Student: The target is a bacterial XRE family transcriptional regulator.

Target sequence: MNKIEFLQDLGFAIKVARLRQKMSQERLAELSDCSMSYIGFVERGEKSISLYNFLKIANVLNLDLGKFLGDYKF

Starting minibinder: MLEELSSEEIIEYFAKSLNNAYFKEFIKELLETPGDPELFQKVMLKYAKPLEEKFSDDEDLELLIILYNAWSTEKGVKFLKKFVQ

Folding the sequences together gives this model.
Amino acid sequence: MNKIEFLQDLGFAIKVARLRQKMSQERLAELSDCSMSYIGFVERGEKSISLYNFLKIANVLNLDLGKFLGDYKF
Amino acid sequence: MLEELSSEEIIEYFAKSLNNAYFKEFIKELLETPGDPELFQKVMLKYAKPLEEKFSDDEDLELLIILYNAWSTEKGVKFLKKFVQ
Repeated sequence: MNKIEFLQDLGFAIKVARLRQKMSQERLAELSDCSMSYIGFVERGEKSISLYNFLKIANVLNLDLGKFLGDYKF
Repeated sequence: MLEELSSEEIIEYFAKSLNNAYFKEFIKELLETPGDPELFQKVMLKYAKPLEEKFSDDEDLELLIILYNAWSTEKGVKFLKKFVQ
């Protein structure tokens, strides 16, 4: 998988999940202990996301990790 | 970077780079979350901060992908058990 495509797909999923919960970027940043500008960059796929920050965001939004990770085989 | 390594080689890279006791407990807890991605995610979150402090964002995300796929298969689980013995 291309890294740029992965980050764009991930950012889009974060944005969709946030909007479905009617949550502002500011609120997501507060709940996940990230800055609001960081959330914006991540949602647009413009910045790499750390594992820790991703997992905090995924936990806040109840993201389905299996949907994103399931195509990679051991 | 890690893209030229097998999944097994990447997991071993992280094991060698981290504290043995830390990685052992990390994998032990992962293996106690059978078939539940939400529990897998919670364990990953519990152990994620030292990874962020030591490895790049790309390395950490690659570890997540590789561990999820190993954890979700019988072959991968057998490989992971090596680290908790």

All structures and binding changes here are computational predictions, not experimental observations.

What does the substitution E52D do to the binder?

Tutor: It is expected to enhance affinity. In binder helix 3, Glu52 hydrogen-bonds to target Ser50. Asp52 keeps that bond and also bonds to the backbone of target Leu51 and Tyr52, while binder Asp57 gains a bond to target Ser48. The shorter acid probably sits better against the exposed backbone NH groups where a target helix begins. This design becomes the template, the basis for further substitutions.

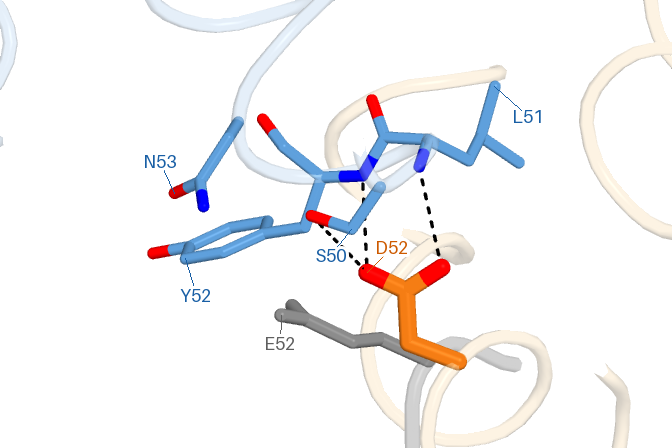
E52D beside target Ser50, Leu51 and Tyr52, with the old side chain gray, the new one orange and target residues blue. The close-ups each come from a single predicted structure, whose polar contacts are dashed; the text goes by what most predictions agree on, which may be fewer bonds.

Student: What about E3N/I10V/P37I/E62Q?

Tutor: Predicted binding is improved, and all four join the template. None of the original residues touches the target steadily, and of the new ones only Ile37, in helix 3, grazes target Asp64 and Leu65. Nearby, binder Gln41 gains hydrogen bonds to the backbone of target Leu63 and Leu65. The benefit may be indirect, and no single substitution can be credited.

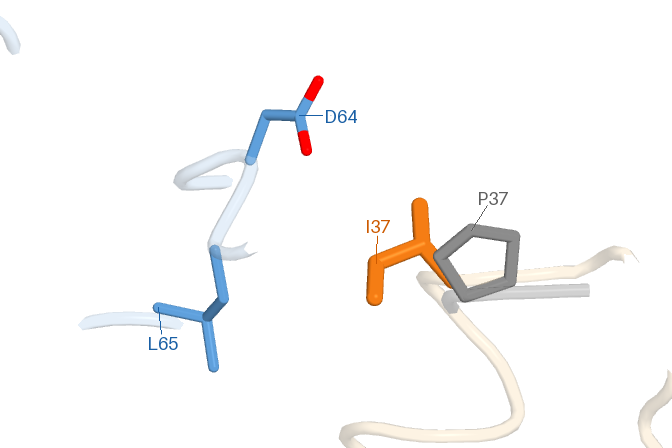
P37I near target Asp64 and Leu65.

Student: And Q41L, at that same glutamine?

Tutor: That is predicted to bind worse. Leucine still rests against target Leu65, but its hydrocarbon side chain cannot make the glutamine's backbone hydrogen bonds. Losing them plausibly costs this particular template, which keeps Gln41.

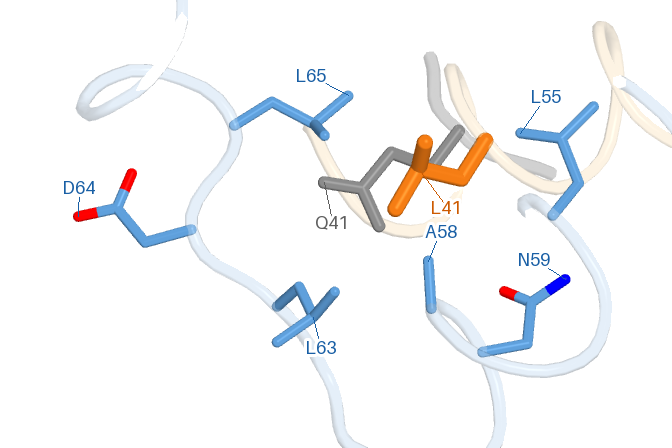
Q41L with target Asn59, Leu63 and Leu65.

Student: How does D57N/D60F/G76T/F79W fare?

Tutor: It is expected to reduce affinity, so it is dropped. In binder helix 4, Asn57 trades the bond to target Ser48 for bonds to the backbone of target Ile49 and Leu51, and Phe60 touches that leucine as Asp60 does. In helix 5, both new residues lose contact with target Phe74. Binder Asp52 also loses its bond to the backbone of target Leu51. Any of these could contribute.

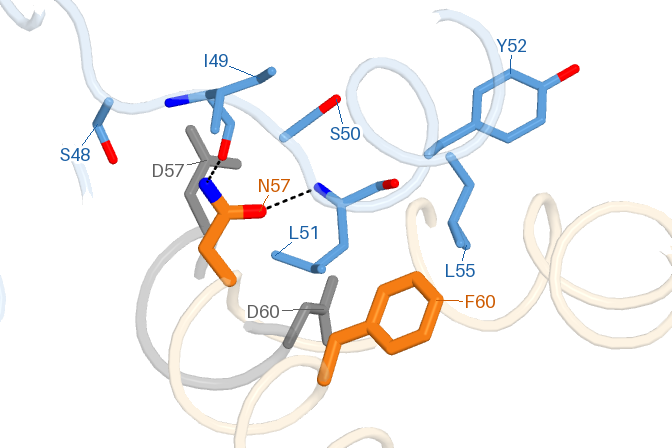
D57N and D60F near target Ser48, Ile49 and Leu51.

Student: What happens with L51Q/D52N/D57N/K75G?

Tutor: This is predicted to be severely damaging, and the template stands. No reliable binding arrangement emerges, so the new contacts are unknown. Binder Leu51 and Lys75 only brush the target, whereas Asp52 and Asp57 hydrogen-bond to its stretch from Ser48 to Tyr52. Neutralizing both acids is a reasonable suspect, though that change is not isolated.

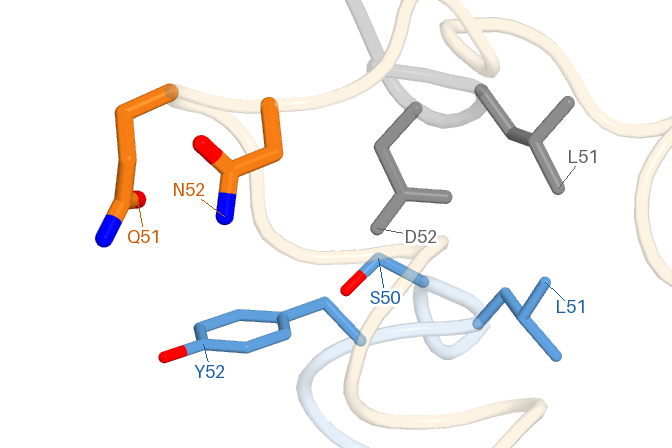
D52N and L51Q, overlaid on the earlier design's pose, near target Ser50, Leu51 and Tyr52.

Student: And D58V/D60F?

Tutor: The pair is predicted to bind far worse and is discarded, again with no dependable placement. Binder Asp58, in helix 4, forms a salt bridge with target Lys3, which valine cannot make. Phe60 adds bulk beside target Leu51, but it also appears in an earlier, milder setback, so it may not explain this one alone.

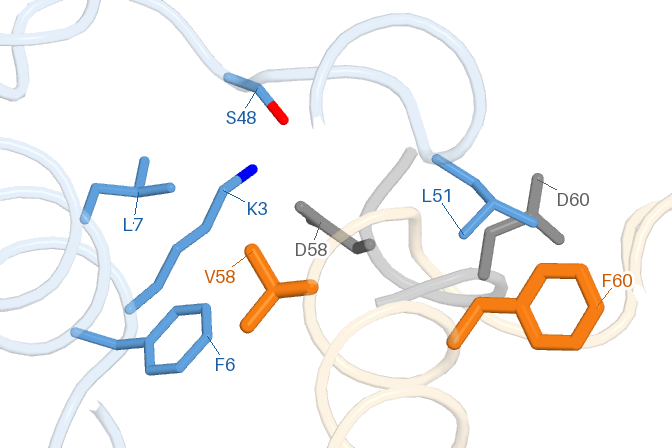
D58V and D60F with target Lys3, Phe6 and Leu51.

Student: What does D57F do by itself?

Tutor: Predicted binding is reduced, so Asp57 stays. The ring keeps contact with target Ile49 and Ser50 and reaches Phe6 and Leu51, but gives up the hydrogen bond to target Ser48. Binder Gln41 loses its backbone bonds too. The added nonpolar contact apparently fails to compensate.

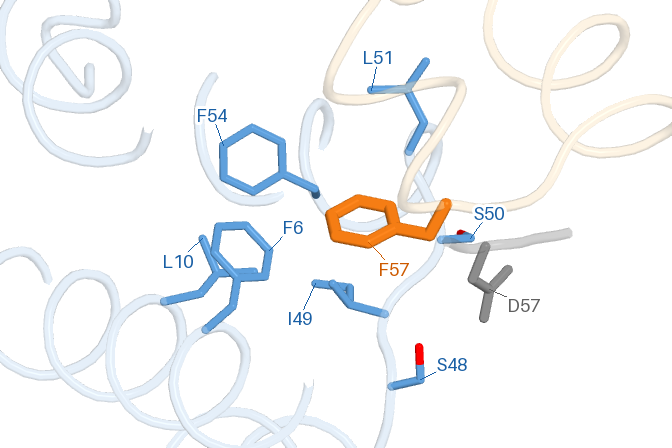
D57F among target Phe6, Ser48, Ile49, Ser50 and Leu51.

Student: How about D57Y/N69Q?

Tutor: Predicted binding is essentially unchanged, and the template remains as it is. Binder Tyr57 lies along target Ser48, Ile49 and Ser50 without the aspartate's hydrogen bond. Further along helix 4, Asn69 bonds to the backbone of target Tyr72, and the longer Gln69 also reaches the backbone of target Leu69 and Gly70. A gain there might offset a loss at 57, or both substitutions might be neutral.

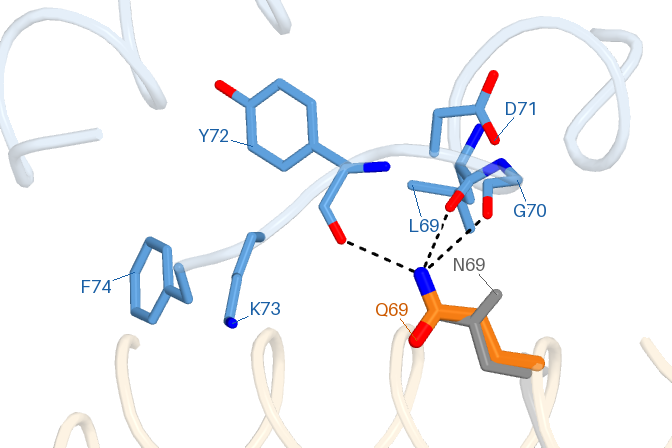
N69Q beside target Leu69, Gly70 and Tyr72.

Student: What is the result of S7H/L61E?

Tutor: It is expected to reduce affinity sharply and is not kept. In binder helix 1, His7 touches target Phe74 just as serine does. In helix 4, Glu61 retains the leucine's contact with target Phe6 and adds a salt bridge to target Lys3, while binder Asp57 loses its bond to target Ser48. A charge in this nonpolar patch probably costs more than the salt bridge returns, although the histidine may share the blame.

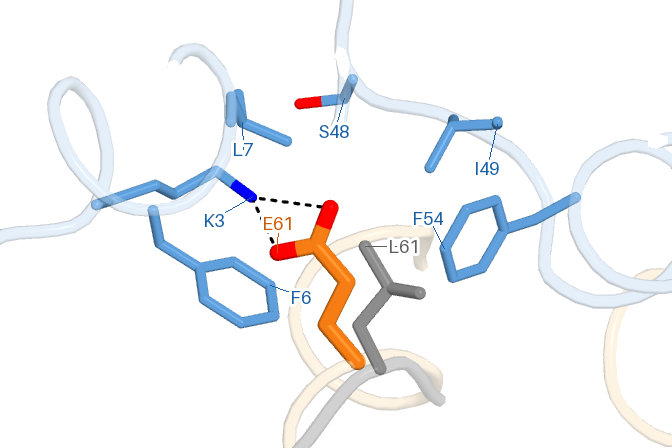
L61E near target Lys3, Phe6 and Phe54.

Student: And I11M/A48P/L51F/A70S?

Tutor: These are predicted to be very damaging together, with no trustworthy complex to inspect, and none is retained. Binder Ala48 fits against target Leu51 and Tyr52, and a proline there could distort helix 3, since it lacks the backbone NH a helix needs. The other substitutions alter residues that touch target Phe74 or skim target Leu51, so the cause remains uncertain.

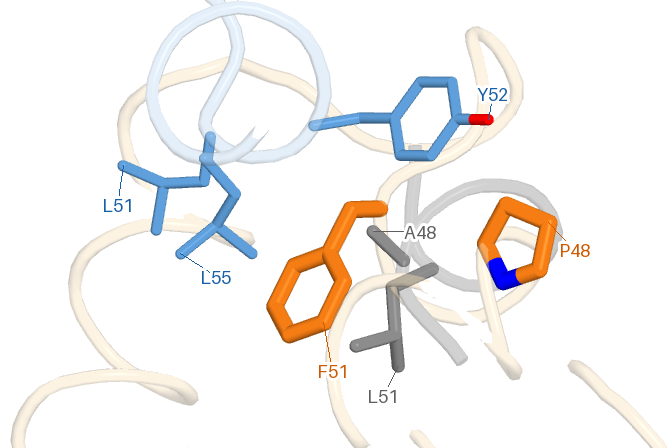
A48P and L51F facing target Leu51, Tyr52 and Leu55.

Student: What about D58F/I66A?

Tutor: This pair is predicted to be advantageous and enters the template. Binder Phe58 gives up the salt bridge but lies against target Lys3 and Phe6, plausibly covering the lysine's hydrocarbon stem and the neighboring ring. In the same helix, Ile66 has no steady target contact, whereas Ala66 just reaches target Phe74, which binder Ile65 now touches too. The smaller residue may make room. Binder Gln41 loses its backbone bonds here, so they are evidently dispensable in some settings.

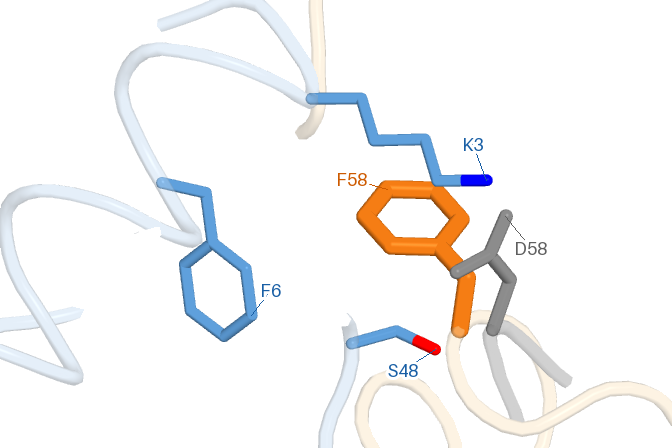
D58F beside target Lys3 and Phe6.

Student: Where does M1Q/Q62Y lead?

Tutor: It is predicted to bind worse, leaving the template unchanged. Binder Met1, in the opening loop, has a faint contact with target Met1 and Asn2 that glutamine loses. In helix 4, Gln62 by now touches target Phe74, and so does Tyr62. These small differences do not clearly explain the decline.

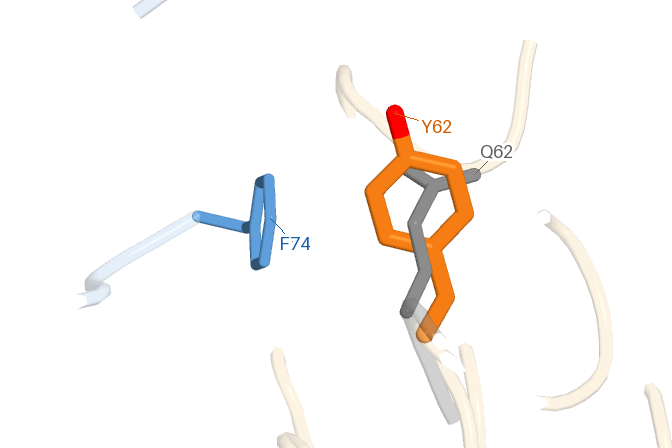
Q62Y next to target Phe74.

Student: And Q41V/F58W?

Tutor: Predicted binding is improved, and both are carried forward. Binder Trp58 keeps the contacts with target Lys3 and Phe6, and its larger ring system extends to target Met1. Val41 still touches target Leu65 but loses the hydrogen bond that Gln41 makes to target Asn59 in this template. Broader coverage by tryptophan is an appealing explanation, though the valine's share is unknown.

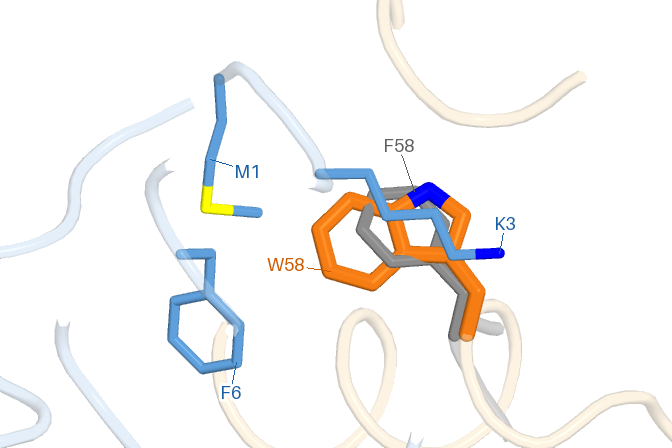
F58W with target Met1, Lys3 and Phe6.

Student: What does W58F/L61A do?

Tutor: It is expected to reduce affinity greatly, so the template holds. Binder Phe58 no longer reaches target Met1, and Ala61 touches target Phe6 but loses the leucine's contact with target Phe54. Shrinking both side chains probably leaves this hydrophobic patch underfilled.

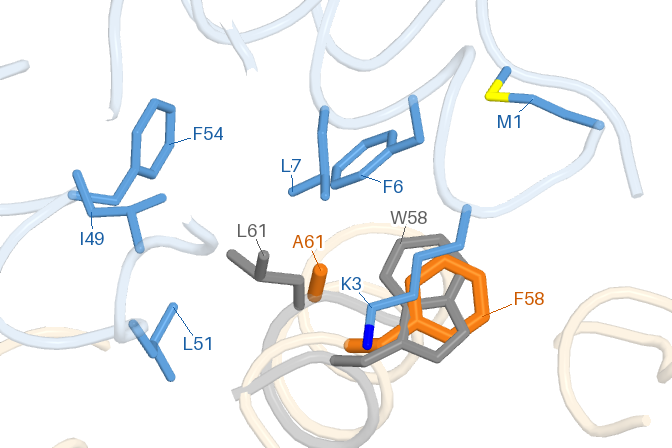
W58F and L61A near target Met1, Lys3, Phe6 and Phe54.

Student: How does S7D/L45F/D52N/D60Y compare?

Tutor: It is predicted to bind much worse, has no credible docked position and is set aside. Binder Leu45, in helix 3, nestles against target Tyr52 and Leu55, where phenylalanine might crowd, as might Tyr60 beside target Leu51. Asp7 alters only a marginal contact with target Phe74. D52N again removes the charge facing the target's helix start, but always in company, so its role is only suggested.

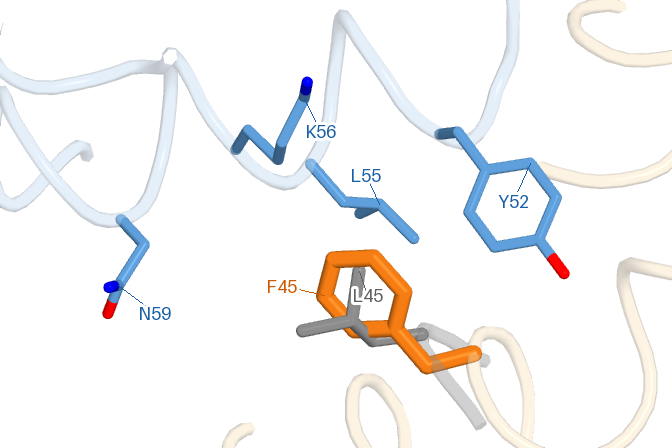
L45F facing target Tyr52 and Leu55.

Student: What about F14L/K42A?

Tutor: Predicted binding is strongly reduced, and neither is adopted. Binder positions 14, in helix 1, and 42, in helix 3, make no steady target contact before or after, so the contacts offer no explanation. Phe14 may help support the binder's own fold.

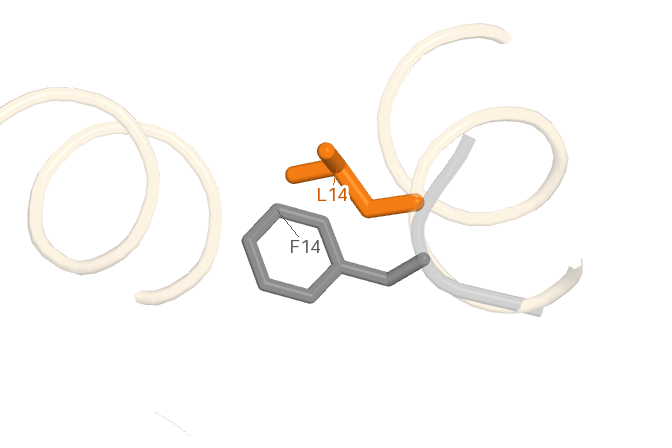
F14L, with no target residue close enough to be drawn.

Student: And W58F/V77I?

Tutor: That is predicted to be highly damaging and is not kept. The binder's placement becomes uncertain, so no new contacts can be read. Val77, in helix 5, has no steady target contact, while Trp58 covers target Met1, Lys3 and Phe6. Both variants that undo the tryptophan fare badly, which suggests it matters. Still, each carries another substitution, and Phe58 serves well in an earlier template.

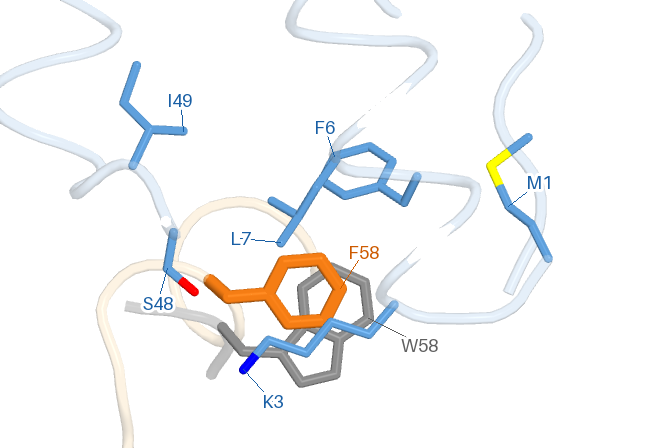
W58F near target Met1, Lys3 and Phe6.

Student: Which design comes out best overall?

Tutor: The template reached with Q41V/F58W. It differs from the start by E3N/I10V/P37I/Q41V/E52D/D58W/E62Q/I66A and is predicted to bind far better, with a confidently modelled interface.

Final sequence: MLNELSSEEVIEYFAKSLNNAYFKEFIKELLETPGDIELFVKVMLKYAKPLDEKFSDWEDLQLLIALYNAWSTEKGVKFLKKFVQ

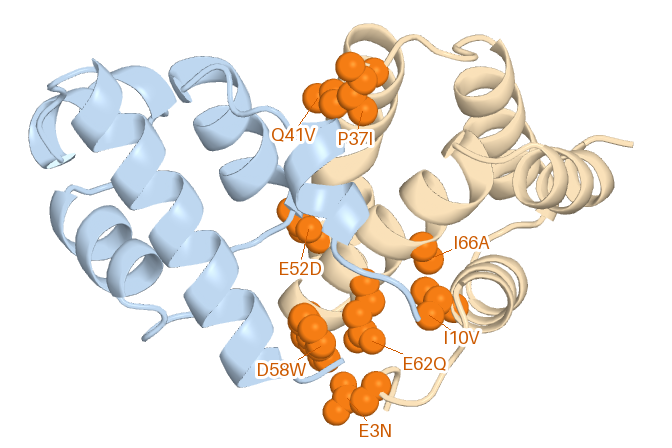
The whole final complex, with the target pale blue, the binder pale orange and side chains that differ from the start as orange spheres.

Student: So what does this target want from a binder?

Tutor: The predictions favor a largely hydrophobic face on binder helices 3 and 4, with well-placed polar groups at its edges. They favor a large aromatic at binder position 58, over target Met1, Lys3 and Phe6, and a substantial nonpolar residue such as Leu61 against target Phe6 and Phe54. Binder Leu45, small Ala48 and Leu64 cover the target's Leu51, Tyr52, Phe54 and Leu55, while Val41 meets target Leu65. Binder Val10, Gln62, Ile65 and Ala66 gather around target Phe74.

Among the polar groups, the clearest preference is for a short acid at binder position 52, bonded to the backbone of target Leu51 and Tyr52. Binder Asp57 bonds to target Ser48, and binder Tyr68 and Asn69 to the backbone of target Gly66 and Tyr72, respectively.

The predictions argue against phenylalanine at 57 and, less firmly because those substitutions come in groups, against a charged or tiny residue at 61, neutralizing Asp52, aromatics at 60 and proline within helix 3 at 48. They also favor caution with residues such as Phe14 that never touch the target but may hold the binder in shape.